# Side-chain swaps in an antibody Fv against a LuxR-family regulator

The target was a LuxR-family transcriptional regulator from Bacillales, or possibly one domain of it: MADGADQMSMTIHVGGMSRMEAIPHARPLSPREKEVALLIARGYKDEEISKALYISRRRVGEIVCTIKEKWHVRSRVEIGVMVYHLGWLVFNEVRAE

The starting binder was an antibody Fv: VH: QVQLVQSGAEVKKPGASVKVSCKASGYLNDLDSIHWVRQAPGQGLEWIGKIKPKSGKTHFNQKFEDRATLTVDRSTSTVYMELSSLRSEDTAVYYCAKRTVLKFDYWGQGTTVTVSS VL: DIQMTQSPSSLSASVGDRVTITCRTSGNVGLWLAWYQQKPGKAPKLLIYNANWLADAVPSRFSGSGSGTDYTLTISSLQPEDFATYYCQHINRDPLTFGGGTKVEIK

A model of the two together, with the target as the first chain:
């Protein structure tokens, strides 16, 4: 069982999935990294994230790699799961404006 | 960096129309939207509607849907809000604001519209 | 439409006080909740977005919390420049709506 959530931001809200455990040893994201993670979880592709944050497509890729490294995940899907686990997103409209 | 500069104050009579401009200095992409919000004297903030400058797509608060028009002149990067059939309760400061998905990151300085007989 | 109920409508506090303002929404806004500061004659200034993320150049004494339908703005140690009216806003779905505002007066 994964343990080691190290911040209040790792507290979860049960949102209709099985109870999920925090990813152990996850490191906190920077403000920019949080924005990218949230946009990934809302279904934005890299080019759209680039436009939304006014950063290069290359910079988006670098940030995604850093998120995966800090959260010890392998994929964008897992980033989305982690964002939901942290309570940054509830199921509603994925691309609300 | 984006800066939103609005046209100057307007004084109108009931039944007239007003057209307020909002010029964006800086680049706007197809995810950006320009929103209009008003504030009557001593009152809170009220959302009027939005336009995506690249596509021209609009959406309005139902309260204003039959009186408000939003347009864009892409050559000057200027959005216009027109409100028709003015009443005294339309007296307010009108703001334009830019939204980039997660937040409203830039606001215009406001345009005072006064409706009096 | 999501109604935003903000309380209190006004408060008076001293420099150094902890100030808490609440915003209750009539439906879940999915953390698409912002807080603004507005001074007389000025446009609103963004303080918090996504419920608890501090906007650029905003002092760390400002913080947000909450989820679902209940949200809070906290000023940990009130400063003289914090005299203003504060608004919550959701940007979850159209129409976007604002709370009624909380006027903070410095004593």
């Amino acid at each position: 069982m994964a343990d080691g959530a190290d911040q209040m931001s790792m507290t979860i809200h049960v949102g209709g999935m099985s109870r999920m455990e925090a990813i152990p040893h996850a490191r906190p994201l920077s403000p920019r990294e949080k924005e990218v993670a949230l946009l990934i979880a809302r279904g934005y592709k890299d080019e759209e994230i680039s436009k939304a944050l006014y950063i290069s497509r290359r910079r988006v890729g670098e940030i995604v790699c850093t998120i995966k490294e800090k959260w010890h995940v392998r994929s964008r899907v897992e980033i989305g799961v982690m964002v939901y686990h942290l309570g940054w997103l509830v199921f509603n409209e994925v691309r609300a404006e | 960096q984006v800066q939103l500069v609005q046209s100057g104050a307007e004084v109108k009579k009931p039944g007239a129309s007003v057209k307020v401009s909002c010029k964006a200095s800086g680049y706007l992409n197809d995810l950006d939207s320009i929103h209009w919000v008003r504030q009557a004297p001593g009152q809170g903030l009220e959302w009027i509607g939005k336009i995506k400058p690249k596509s021209g797509k609009t959406h309005f608060n139902q309260k204003f849907e039959d009186r408000a028009t939003l347009t864009v002149d892409r050559s000057t990067s200027t959005v216009y809000m027109e409100l028709s059939s003015l009443r005294s309760e339309d007296t307010a400061v009108y703001y334009c604001a830019k939204r980039t998905v997660l937040k409203f990151d830039y606001w215009g300085q406001g345009t005072t519209v006064t409706v009096s007989s | 439409d999501i109604q935003m109920t903000q309380s209190p409508s006004s408060l008076s506090a001293s420099v150094g006080d902890r100030v808490t303002i609440t915003c209750r929404t009539s439906g879940n806004v999915g953390l698409w909740l912002a807080w603004y500061q507005q001074k007389p004659g000025k446009a609103p200034k963004l303080l918090i977005y996504n419920a608890n993320w501090l906007a650029d150049a905003v002092p760390s004494r400002f913080s947000g919390s909450g989820s679902g339908t209940d949200y809070t703005l906290t000023i940990s140690s009130l400063q003289p420049e914090d005299f203003a009216t504060y608004y919550c806003q959701h940007i979850n779905r159209d129409p976007l709506t604002f709370g009624g505002g909380t006027k903070v007066e410095i004593k």

The site centered on a helical surface where target L38, L39 and A52 lay among the charged K34, E35, R42, E48 and K51, with Y44, Y54 and W88 on nearby loops. In the starting model, CDR-H1 covered K51 and Y54, CDR-H3 reached L39, Y44 and A52, and the light chain faced R42 and W88.

Every structure and binding effect described here was computed, and none was measured. Binder residues carry a VH or VL label and are numbered sequentially along each chain, while unlabeled residues are the target's. Each variant was compared with the parent, the best design up to that point.

## VL W53→Q

This swap left predicted binding about the same. The CDR-L2 tryptophan had lain across K34, E35, L38 and W88, whereas glutamine made a hydrogen bond to E35. The Fv shifted, losing hydrogen bonds to Y54 while VL L31 paired its backbone with that of W88. The gains may have offset the losses.

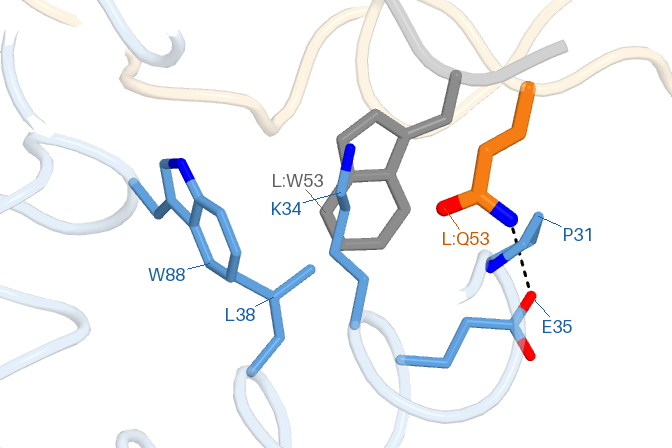
VL W53→Q near P31, K34, E35, L38 and W88, with the old side chain gray, the new one orange and target residues blue. In every panel, a dashed line is a polar contact in that particular model; only those that persist from model to model count as bonds in the text.

## VH L28→K + VH L31→R + VH K98→Y

Together, these swaps were predicted to diminish binding sharply. VH L31 had rested against E48, K51 and A52, while the other two residues only grazed Y54. The variant could not be placed reliably on the target, so no new contacts could explain the result.

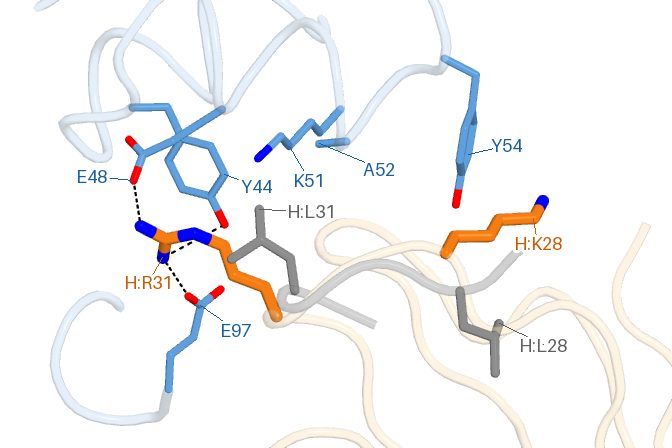
VH L31→R and VH L28→K with target Y44, E48, K51, A52, Y54 and E97.

## VH D32→L + VH V101→F + VL N50→S

This trio gave a large predicted loss. VH D32 had hydrogen-bonded to Y54, VH V101 had sat against Y44 and A52, and VL N50 had brushed L38 and W88. A missing polar group or a crowding ring could have mattered, but the modelled complex was too uncertain to tell.

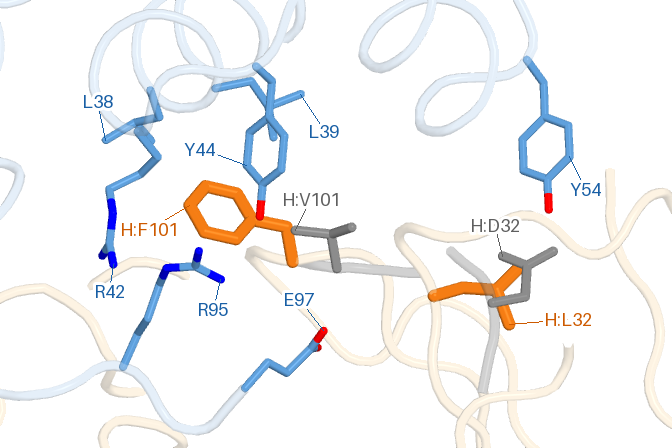
VH V101→F and VH D32→L with target L38, L39, R42, Y44, Y54, R95 and E97.

## VH D30→G + VH D32→E + VL W53→F

The combination was expected to hurt binding. Glycine removed the salt bridge from VH D30 to K51, and the longer VH E32 did not keep aspartate's hold on Y54. VL F53 lay against P31, K34 and E35 as the Fv shifted. A looser CDR-H1 is a plausible cause, though no swap was isolated.

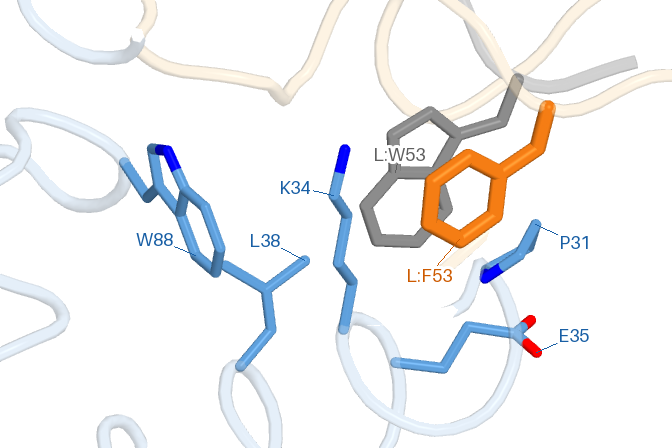
VL W53→F with target P31, K34, E35, L38 and W88.

## VL W32→F

A smaller ring at this CDR-L1 position brought a predicted loss. Phenylalanine kept tryptophan's contact with R42 and added L89, but VH D30 and VH L31 no longer nestled against K51. The local contacts offered no clear explanation.

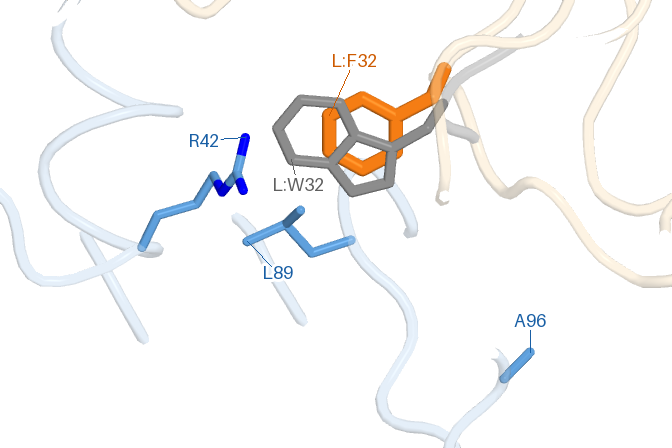
VL W32→F with target R42, L89 and A96.

## VL L31→V

Shortening this CDR-L1 side chain was predicted to diminish binding. Valine touched W88, as leucine had. Across the interface, VH D30 and VH D32 lost close packing with K51 and Y54, respectively, so the cost may have arisen away from the swap.

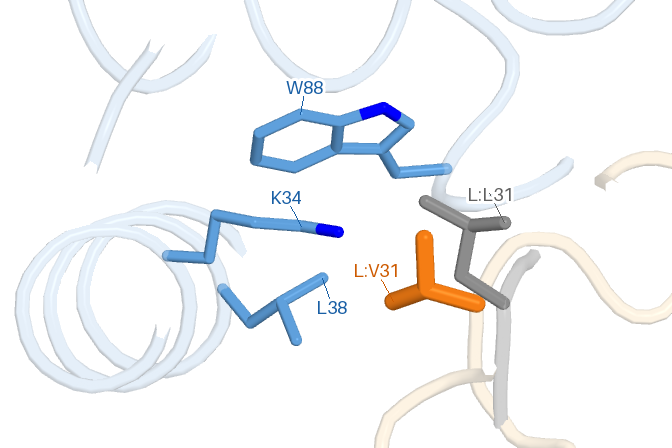
VL L31→V with target K34, L38 and W88, the old binder laid onto the new pose.

## VL W32→E

Glutamate here was predicted to boost binding. Where tryptophan had leaned on R42, the carboxylate formed a salt bridge with it. Complementing the arginine's charge seemed to suit this spot better than covering it with either aromatic ring. This variant became the parent.

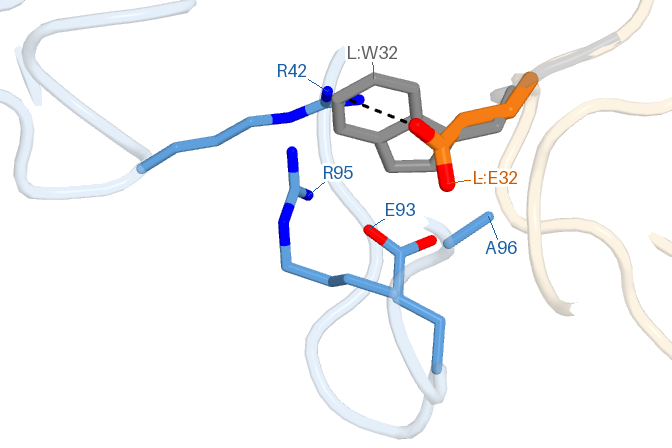
VL W32→E with target R42, E93, R95 and A96.

## VH V101→P

Proline in CDR-H3 made little difference to predicted binding. Compact and nonpolar like valine, it kept the contacts with Y44 and A52, although neighboring VH T100 came away from A52. The parent kept valine.

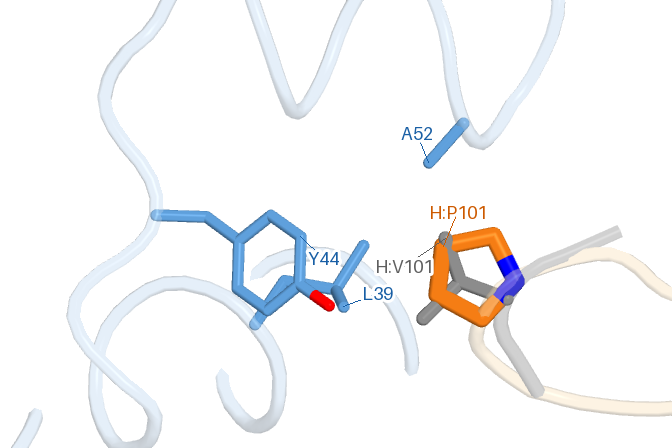
VH V101→P with target L39, Y44 and A52.

## VL N50→M

This CDR-L2 swap was expected to hurt. Asparagine had only skimmed L38, R42 and W88, and methionine settled against L38. However, VL W53 lost its own contact with L38, and VH N29 lost a hydrogen bond to Y54. The longer side chain may have competed for a surface already covered.

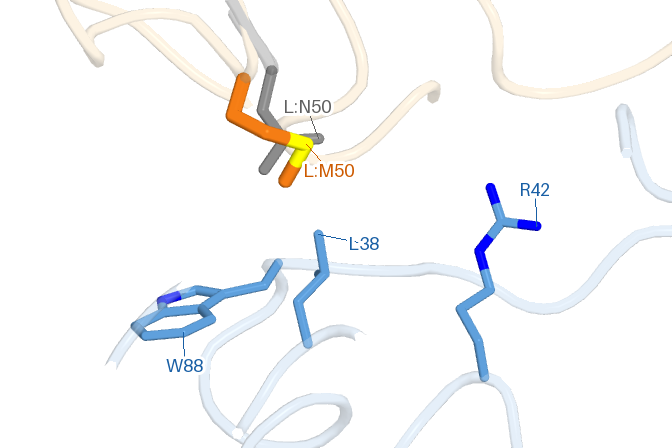
VL N50→M with target L38, R42 and W88.

## VL N92→R

Predicted binding held roughly steady with arginine in CDR-L3. The backbone hydrogen bond between VL N92 and A96 gave way to glancing contacts along the target's tail, and VH K98 gained contact with Y54. The swap was not kept.

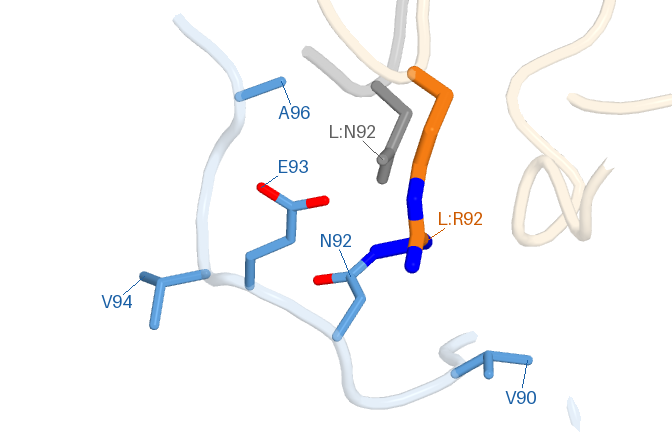
VL N92→R with target V90, N92, E93, V94 and A96.

## VH L28→F

The predicted effect of this CDR-H1 swap was neutral. Leucine had scarcely reached Y54, and phenylalanine found no lasting partner. Y54 traded a hydrogen bond with the VH Y27 backbone for one with VH K98, and the parent stood.

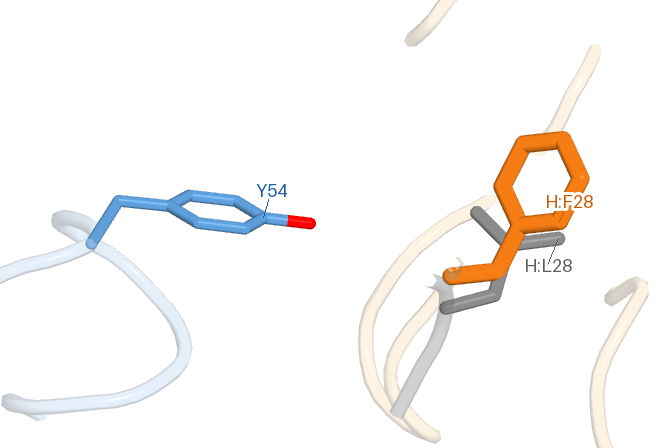
VH L28→F with target Y54.

## VH N29→F + VL G30→E + VL E32→M

These swaps were expected to hurt badly. VH F29 lost asparagine's hydrogen bonds to K51 and Y54, VL M32 could not form the R42 salt bridge, and the bridge from VH D30 to K51 also broke. VL E30, replacing a peripheral glycine, met V90 and hydrogen-bonded to target N92, apparently too little to repay the polar losses on both chains.

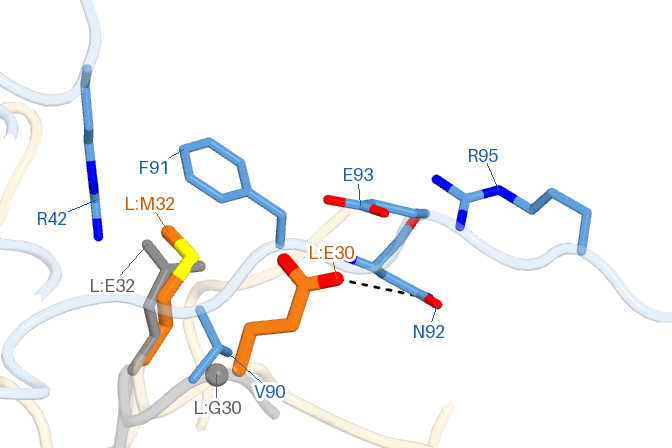
VL G30→E and VL E32→M with target R42, V90, F91, N92, E93 and R95.

## VH V101→R

Arginine alone produced a large predicted loss. It reached L39 and hydrogen-bonded to Y44, but gave up valine's contact with A52, which VH T100 also lost. A long, positive side chain probably fitted poorly on this mostly nonpolar patch near R42.

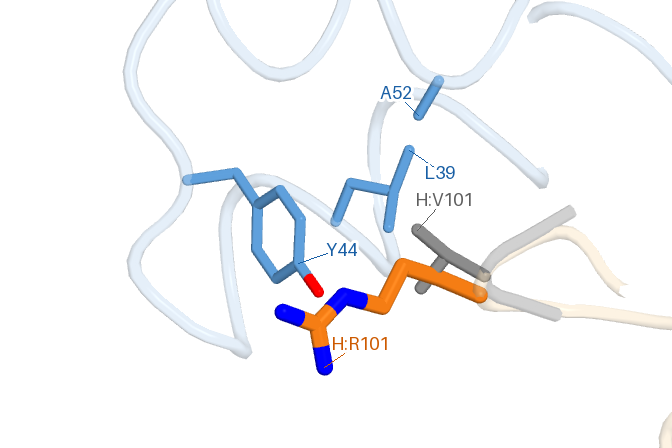
VH V101→R with target L39, Y44 and A52.

## VH R99→Q + VH V101→P + VL W53→L

This set gave a predicted gain and became the parent. VH P101 kept Y44 and A52 and added a backbone hydrogen bond to R42. VL L53 traded tryptophan's broad footprint for P31, while VH Q99 lost arginine's faint contacts with A96 and E97.

The Fv shifted, shedding hydrogen bonds to Y54 and pairing the backbones of VL L31 and W88. VL E32 now lay against L89, without its R42 salt bridge. Proline alone had been neutral, so the gain probably needed at least one of the other swaps.

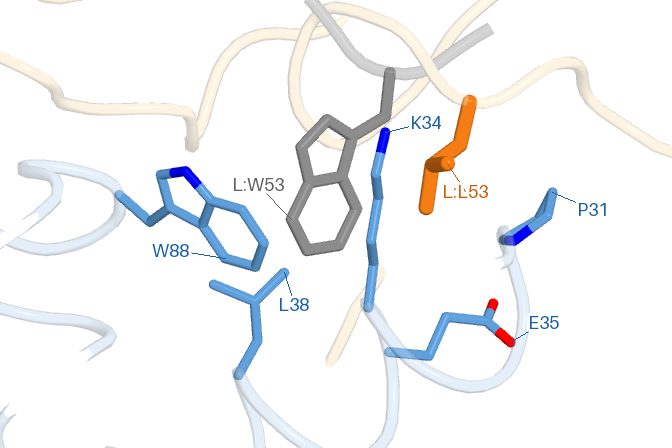
VL W53→L with target P31, K34, E35, L38 and W88.

## VH P101→A

Trimming proline to alanine was predicted to diminish binding. Alanine still touched Y44 but lost A52 and the backbone hydrogen bond to R42, even as VL E32 regained its bridge to that arginine. Proline's ring may both fill the patch and hold the loop in a useful shape.

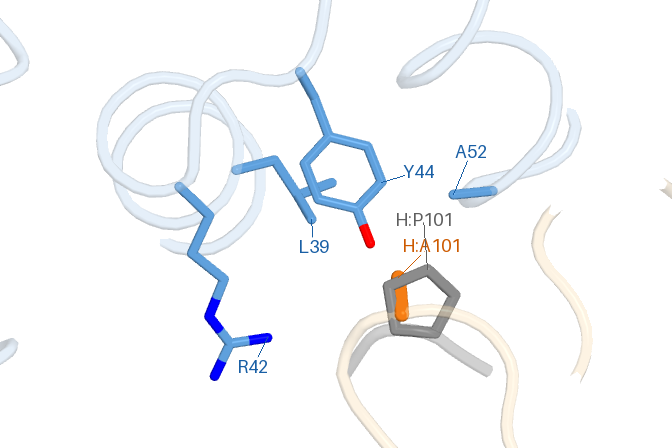
VH P101→A with target L39, R42, Y44 and A52.

## VH D30→L + VH L102→Y + VL L31→R

A steep predicted loss followed these swaps. VH L30 could not replace the salt bridge to K51. VH Y102 kept leucine's contacts with E35 and L39 and added L53, but VH P101 came off A52. VL R31 preserved the interactions with W88. The missing charge and the bulkier CDR-H3 were both suspects.

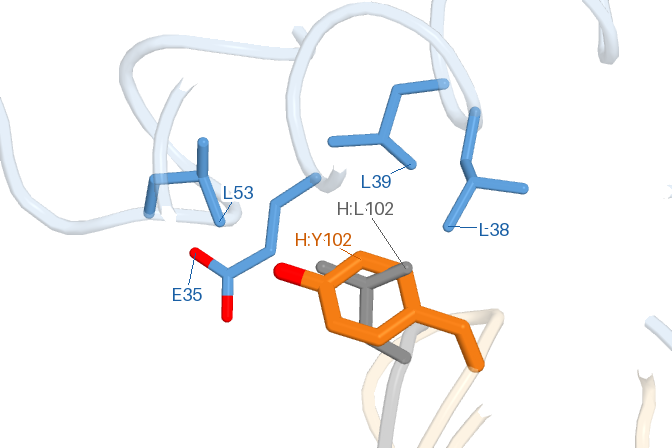
VH L102→Y with target E35, L38, L39 and L53.

## VL L31→V

On the current parent, valine was expected to help, and it was carried forward. It kept leucine's side-chain contact and backbone pairing with W88 and added L38, while VL N50 gained a backbone hydrogen bond to K34. The same swap had been a predicted loss in the starting design, which suggests that the shorter side chain depended on the shifted pose or its new neighbors.

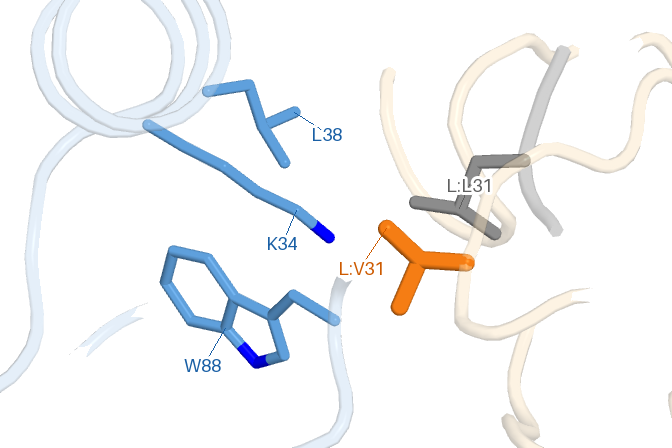
VL L31→V with target K34, L38 and W88.

## VL Y49→R

This framework swap gave a predicted loss. Tyrosine had both hydrogen-bonded to E35 and lain against it, whereas arginine offered only a salt bridge. The ring's snug fit may have been worth more than the charge pair.

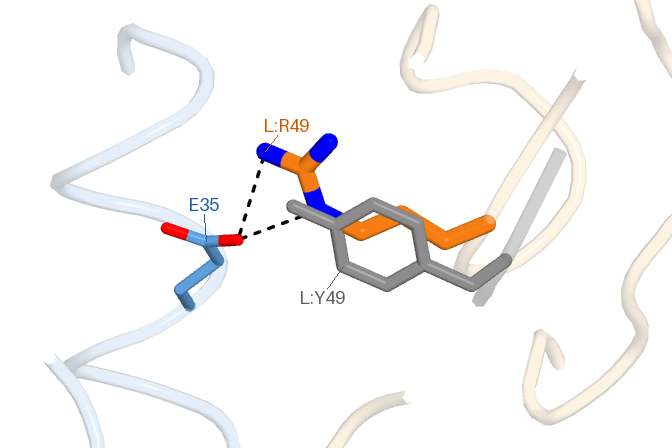
VL Y49→R with target E35.

## What this target wants

The best design carried VH R99→Q + VH V101→P + VL L31→V + VL W32→E + VL W53→L: VH: QVQLVQSGAEVKKPGASVKVSCKASGYLNDLDSIHWVRQAPGQGLEWIGKIKPKSGKTHFNQKFEDRATLTVDRSTSTVYMELSSLRSEDTAVYYCAKQTPLKFDYWGQGTTVTVSS VL: DIQMTQSPSSLSASVGDRVTITCRTSGNVGVELAWYQQKPGKAPKLLIYNANLLADAVPSRFSGSGSGTDYTLTISSLQPEDFATYYCQHINRDPLTFGGGTKVEIK

It was predicted to bind far better than the start, with a confidently modelled interface.

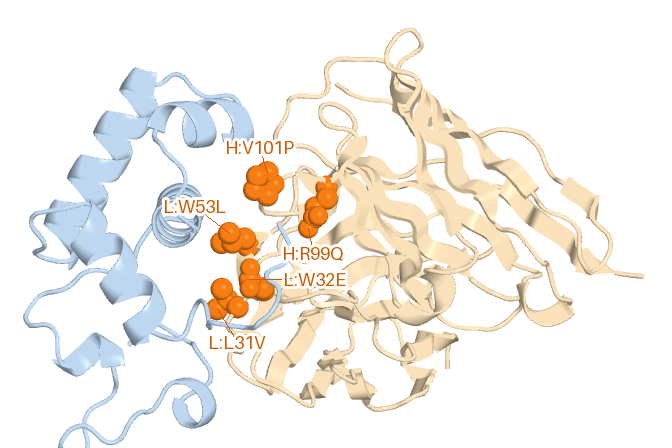
The final complex, with the target pale blue, the binder pale orange and side chains that differ from the start as orange spheres.

The predictions favored compact nonpolar side chains at the center: VH P101 on Y44 and A52, and VL V31 on L38 and W88, each also making a backbone hydrogen bond. Proline and valine paid off only alongside other changes. VH L31 and VH L102 covered the neighboring surface, and VL L53 met P31 and K34.

Around this core, the models favored acids facing the target's basic residues. VH D30 paired with K51, and VL E32 paired first with R42 and finally with R95. E35 was best served by the ring and hydroxyl of VL Y49, while the hydrogen bonds to Y54 proved dispensable.

The predictions argued against arginine or alanine at VH 101, methionine at VL 50 and arginine at VL 49. Stripping polar side chains from VH 29 and VH 30 also looked risky, though that was only tried in combination.